The surface this nanobody covers is a helical face of the transcription elongation factor GreAB from Oceanospirillales, where aliphatic side chains lie among glutamates, arginines and small polar groups. Every gain or loss of binding described here is a prediction drawn from a modeled complex, and nothing has been measured.

The target sequence is MNKKQLTDQIVSQLQADLEVNIEAANEAREAAVHDESVPETQYDTLGLEASYLAQGQSKRVEELEMNLADYRNMIMREFDQSTALGLSALVTLENEQGEEKHLFIGPAGGGIHIDFESYTVIVITPEAPIGAALIGRHCGDSVALPQGEFEITAVS

The starting binder is QVQLVESGGGLVQAGGTLKLSCAASGSTSGIVVMAWYRQAPGKQRELVASILSLGYTNYADSVKGRFTISKDNAENTLYLRMNSLKPEDTAVYYCKAYTRRDGLFYGYWGQGTQVTVSS

Predicted structure:
Amino acid sequence: MNKKQLTDQIVSQLQADLEVNIEAANEAREAAVHDESVPETQYDTLGLEASYLAQGQSKRVEELEMNLADYRNMIMREFDQSTALGLSALVTLENEQGEEKHLFIGPAGGGIHIDFESYTVIVITPEAPIGAALIGRHCGDSVALPQGEFEITAVS
Amino acid sequence: QVQLVESGGGLVQAGGTLKLSCAASGSTSGIVVMAWYRQAPGKQRELVASILSLGYTNYADSVKGRFTISKDNAENTLYLRMNSLKPEDTAVYYCKAYTRRDGLFYGYWGQGTQVTVSS
Repeated sequence: MNKKQLTDQIVSQLQADLEVNIEAANEAREAAVHDESVPETQYDTLGLEASYLAQGQSKRVEELEMNLADYRNMIMREFDQSTALGLSALVTLENEQGEEKHLFIGPAGGGIHIDFESYTVIVITPEAPIGAALIGRHCGDSVALPQGEFEITAVS
Repeated sequence: QVQLVESGGGLVQAGGTLKLSCAASGSTSGIVVMAWYRQAPGKQRELVASILSLGYTNYADSVKGRFTISKDNAENTLYLRMNSLKPEDTAVYYCKAYTRRDGLFYGYWGQGTQVTVSS
């Protein structure tokens, strides 16, 4: 439907995750410095553990910053039956049982679930197995996924 | 080592508009995110809006469509334009910044500015 609204929600979730990780990294740093009730020898050990946690969360922040930059730089394309699938495609897959999957091919954030109107959109990347299977295909094509055979029934 | 000073609060009629400012000074080059929080009497401080150094913004559901966060990087000033104000928006509004320095994160708060919306 409205892909700008969809990507805004993806970005909003990435930004929320980033801010959570920044807050957690700050809290871990403060815990390493301010716990005066801990014996001196135990303080050195707890401080080192808190420092490792702060470092890990700072690396996650860097990853999320790169993911957000990827969305900022992404060109939003329009897809129809004549267009080969690629970045920014919103794709509907359907199997023989009529089960639908709604996928957005994004530059980052694989696995994010966005509730969008009456259905859930799952973000996939071109590097993920499902993304690699979809890139270059067209509406009407069949794709074999681990969950079975699906047809591409809609693109936008 | 970042100092934040809010201004622009005041008394306004419901439906009115205010623009808050937060001037950042000191070691501002490491700022990763800036945000507006608010605290109503007897309530916990809550996030209103945030902006990343990349320019992405996020808003609390209660203010979406009415408030706009922005930043002037040349002036190191954070703004919050508040339109269609409601009595429920009455609170002390605080500016917050997180900086990154040597792989660590540091949080800084301003002292707050009062916004009062009369019915």

Residues are numbered sequentially along each chain, not by an antibody scheme. The binder's CDR2 lies across target residues V11 to E19 and L68 to R72, while its CDR3 covers I22 to R29 and S58 to E65. Each step makes substitutions in the working design, the best binder so far, and is judged against it.

In the first step, the L52Q+L54G+Y98E+L104I variant is predicted to lose much of its affinity. In the starting binder, L52 rests on the target's Q15 and L18, L54 on L68 and A69, Y98 on I22, E23 and N26, and L104 on R29. The variant has no reliable placement. Lost nonpolar surface and a new carboxylate near target E23 are plausible causes, but cannot be separated.

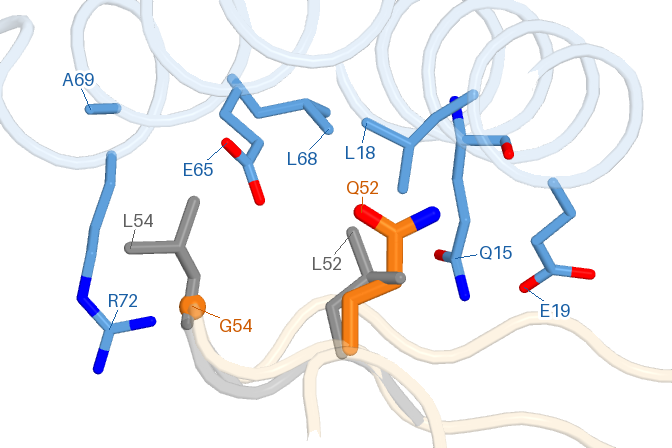
L52Q and L54G laid onto the earlier pose near target Q15, L18, L68 and R72, with old side chains gray, new ones orange and target residues blue. Throughout, dashed lines are the polar contacts of just the one model drawn; the description keeps to bonds found in a majority of the models.

With V33H+I51Y+T57L+N58K introduced, the predicted affinity falls. Binder I51 and T57 only graze target Q15, whereas V33 leans on target E19 and N58 hydrogen-bonds to target S12. The new complex is too uncertain to show which change matters.

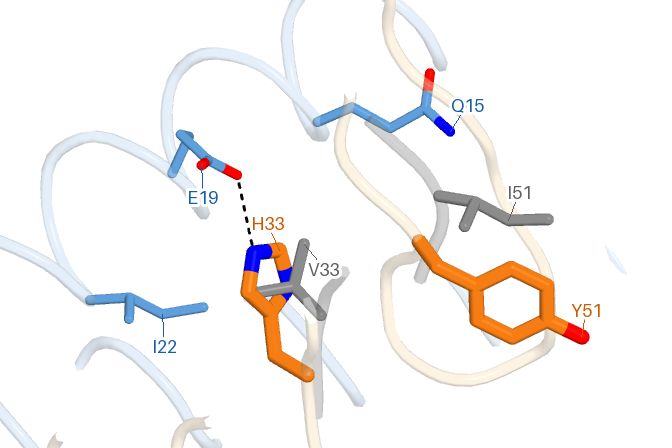
V33H and I51Y near target Q15, E19 and I22.

S50G+L52I+L54F+Y106L renders the binder far less sticky in the model, and its position becomes uncertain. Glycine lacks the hydroxyl through which binder S50 can hydrogen-bond to target Q15 and E19. The other substitutions reshape side chains that sit against the target's L18, L68 and R29, so no single cause stands out.

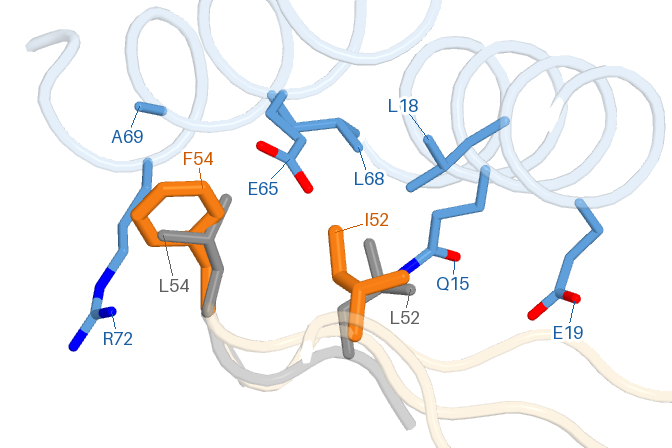
L54F and L52I near target Q15, L18, L68 and R72.

The D102G variant is predicted to gain a great deal of affinity and becomes the working design. Neither aspartate nor glycine at this CDR3 position touches the target steadily. Elsewhere, the backbone of binder Y56 gains a hydrogen bond to target Q15, and binder N58 settles against target S12. A more flexible loop might let the binder seat differently, but the local contacts do not explain the gain.

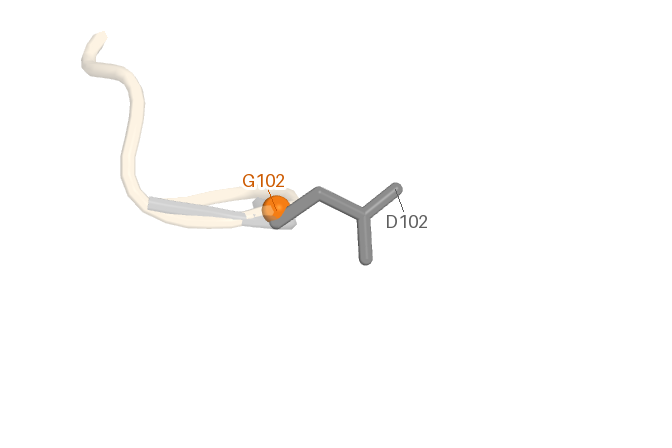
D102G, with no target residue near enough to be drawn.

With L54W introduced, the computed affinity falls sharply. Binder L54 lies against target L68 while its backbone hydrogen-bonds to target R72. Tryptophan yields no dependable complex, which suggests that a broad, rigid ring does not fit where the leucine does.

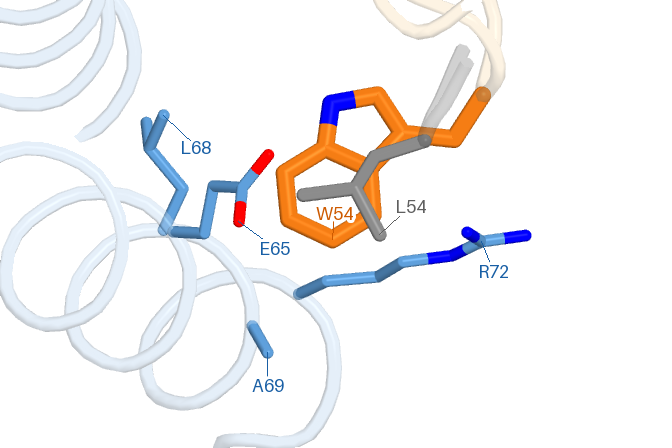
L54W beside target E65, L68, A69 and R72.

N58F is expected to make the binder much less sticky. The asparagine hydrogen-bonds to both the side chain and backbone of target S12 and rests against S12 and Q15. Phenylalanine merely brushes the target's Q15 and E19, apparently giving up polar interactions without offering anything in exchange.

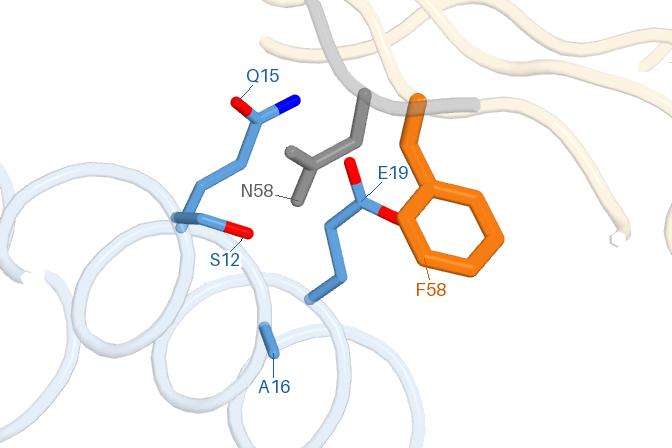
N58F among target S12, Q15, A16 and E19.

The S50I+Y56H+G103D+L104F variant suffers a large predicted loss of affinity and finds no settled orientation. Binder Y56 lies against the target's V11, L68 and R72 and hydrogen-bonds to the backbone of L68 and R72, a reach that the shorter histidine may not match. Binder S50 also loses its hydroxyl, while G103, whose backbone bonds to target S58, acquires a charge and L104 a ring. Any of these could contribute.

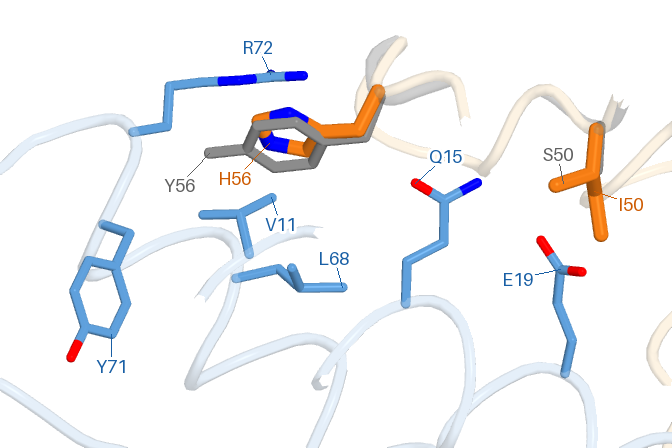
Y56H and S50I laid onto the earlier pose near target V11, Q15, E19, L68 and R72.

With L54K+G55N+T57V+Y98W introduced, the modeled affinity drops steeply. Binder G55 and T57 have only marginal contact with the target. Lysine, however, puts a positive charge near target L68 and R72, and tryptophan enlarges the ring that lies on target I22, E23 and N26. Without a trustworthy structure, both remain only possible explanations.

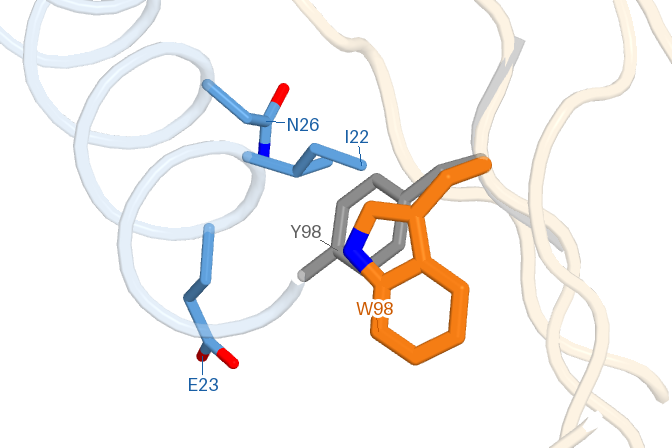
Y98W laid onto the earlier pose beside target I22, E23 and N26.

T57W leaves the binder far less sticky by prediction, with no well-defined binding mode. The threonine scarcely reaches target Q15, so lost contacts do not account for the result. The bulky indole may instead disturb the neighboring CDR2 residues.

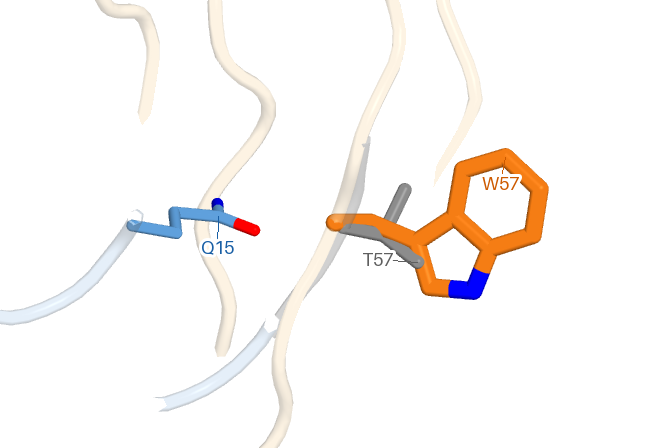
T57W laid onto the earlier pose near target Q15.

The L54Y variant is predicted to lose affinity heavily. The leucine's fit against target L68 gives way to a complex that cannot be placed with confidence. Together with L54W, this suggests that the site accepts a compact aliphatic group more readily than an aromatic one.

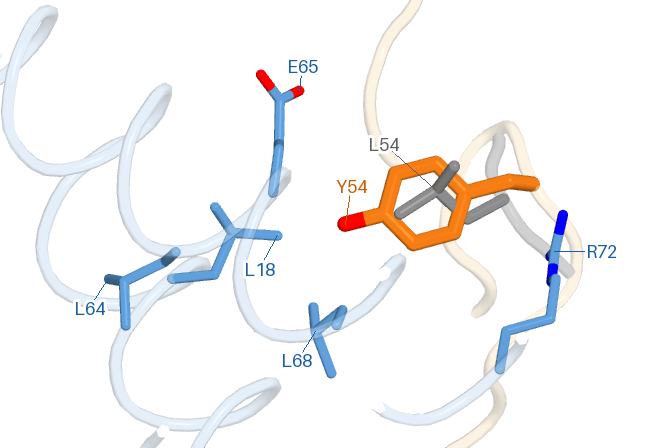
L54Y laid onto the earlier pose near target L18, L64, E65, L68 and R72.

With V32Y+S50E+L54I+Y56P introduced, the expected affinity falls a long way, and no clear arrangement emerges. Binder V32 is peripheral, just skimming target I22 and E65, but the other changes strike the CDR2 contacts. Glutamate brings a like charge toward target E19, isoleucine shifts the branch point beside target L68, and proline removes both the ring and the backbone NH of binder Y56. Their effects cannot be told apart.

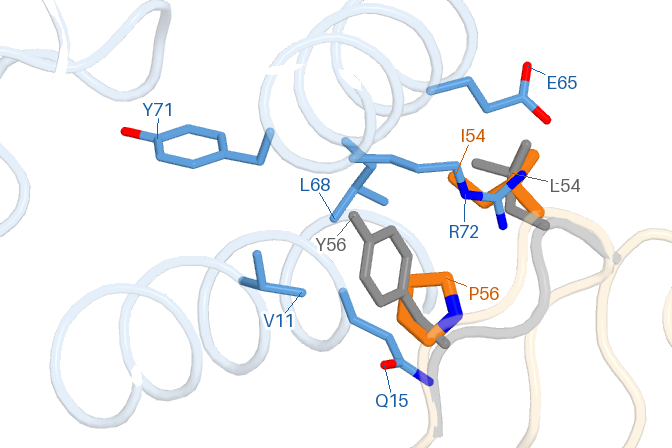
L54I and Y56P laid onto the earlier pose near target V11, Q15, L68 and R72.

L54Y+N58K+L104F+F105M makes the modeled binder much less sticky, and its placement is doubtful. Binder F105 ordinarily spans the target's I22, S58 and V61, with a backbone hydrogen bond to R29, and flexible methionine may fill that space less well. Yet L54Y brings a large predicted loss by itself, so little can be learned about its companions.

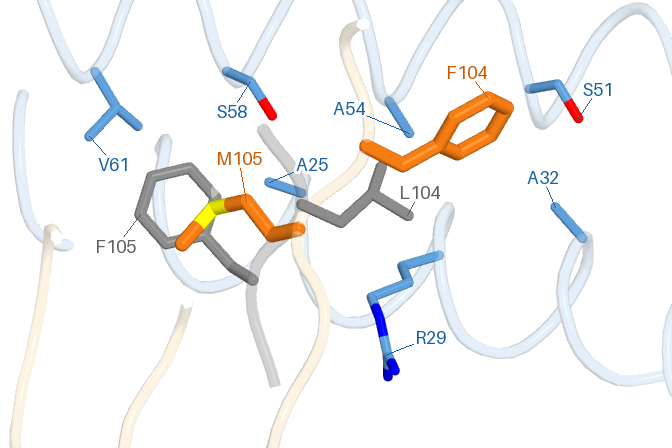
F105M and L104F near target A25, R29, S58 and V61.

The V33T variant loses a great deal of predicted affinity. Binder V33, in CDR1, presses on target E19, and threonine keeps nearly the same shape while exchanging a methyl for a hydroxyl. No reliable complex results. The position may need a nonpolar group, though this contact hardly explains so large an effect.

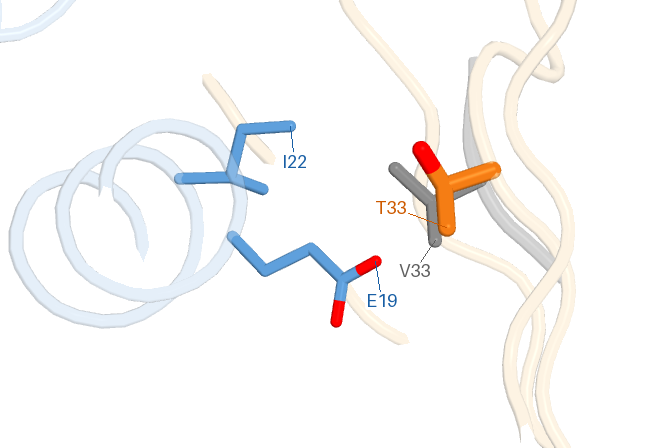
V33T laid onto the earlier pose beside target E19 and I22.

With N58R introduced, the predicted affinity rises, and the substitution joins D102G in the working design. The asparagine's hydrogen bonds to target S12 disappear, but arginine stretches along the target's S12, Q15 and A16 and forms a salt bridge with E19. Unlike phenylalanine, it seems to repay the loss with a charge suited to this patch. Lysine appears here only alongside other substitutions, so its own merit is unknown.

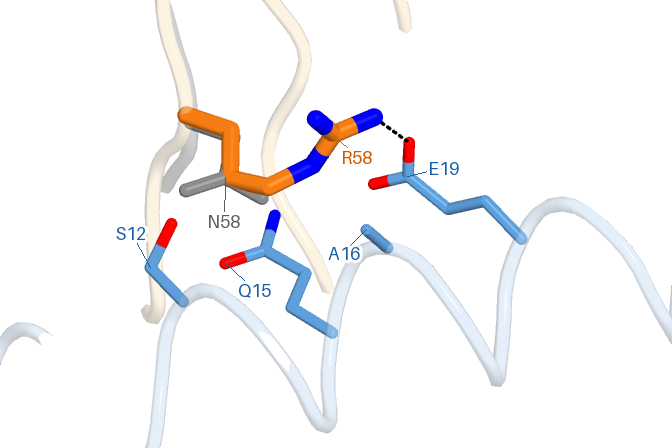
N58R among target S12, Q15, A16 and E19.

S29D+G102D+G103Y+G107A renders the binder stickier in the model, and the set is carried forward. Where binder G103 only grazes target S58, tyrosine hydrogen-bonds to the target's S51 and lies on its A54 and Q55. Binder A107 makes a backbone hydrogen bond to target N26, which the glycine hardly touches. Binder K96 gains a salt bridge and Y98 a hydrogen bond, both with target E23, although Y98 no longer rests on N26. Binder D29 makes no steady contact, and the restored D102 just brushes target S58. The wider CDR3 footprint is a likely reason for the gain, but no single substitution can take the credit.

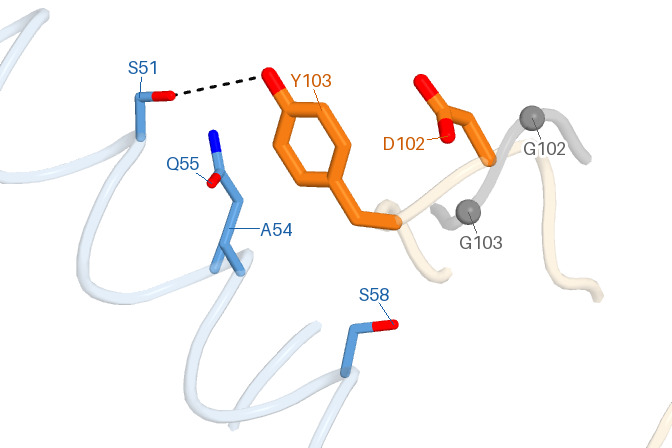
G103Y and G102D near target S51, A54, Q55 and S58.

This is the best design overall, with a confidently modeled interface and far stronger predicted binding than the start. It carries S29D+N58R+G103Y+G107A, and position 102 is aspartate again.

Its sequence is QVQLVESGGGLVQAGGTLKLSCAASGSTDGIVVMAWYRQAPGKQRELVASILSLGYTRYADSVKGRFTISKDNAENTLYLRMNSLKPEDTAVYYCKAYTRRDYLFYAYWGQGTQVTVSS

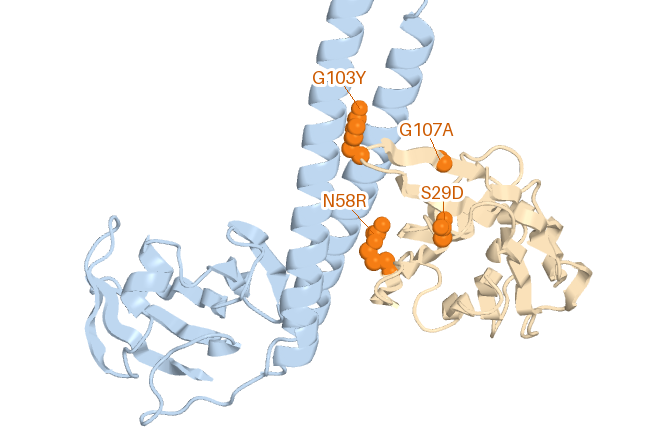
The whole final complex, with the target pale blue, the binder pale orange and side chains that differ from the start as orange spheres.

For this target, the predictions favor a closely fitted nonpolar center bordered by complementary charges. In the binder's CDR1 and CDR2, that means valine at 33 against target E19, leucines at 52 and 54 against L18 and L68, a small hydroxyl at 50 for Q15 and E19, and tyrosine at 56 across V11, L68 and R72. In CDR3, aromatic rings at 98 and 105 cover target I22 and V61, L104 and Y106 rest on target R29, and tyrosine at 103 extends to target S51, A54 and Q55. Binder R58, K96 and R100 pair with the target's E19, E23 and E65, respectively. Of these preferences, only those at 33, 54 and 58 rest on single substitutions. The predictions argue against aromatic rings at binder positions 54 and 58, tryptophan at 57 and threonine at 33, and every attempt to change several CDR2 residues at once is predicted to weaken binding.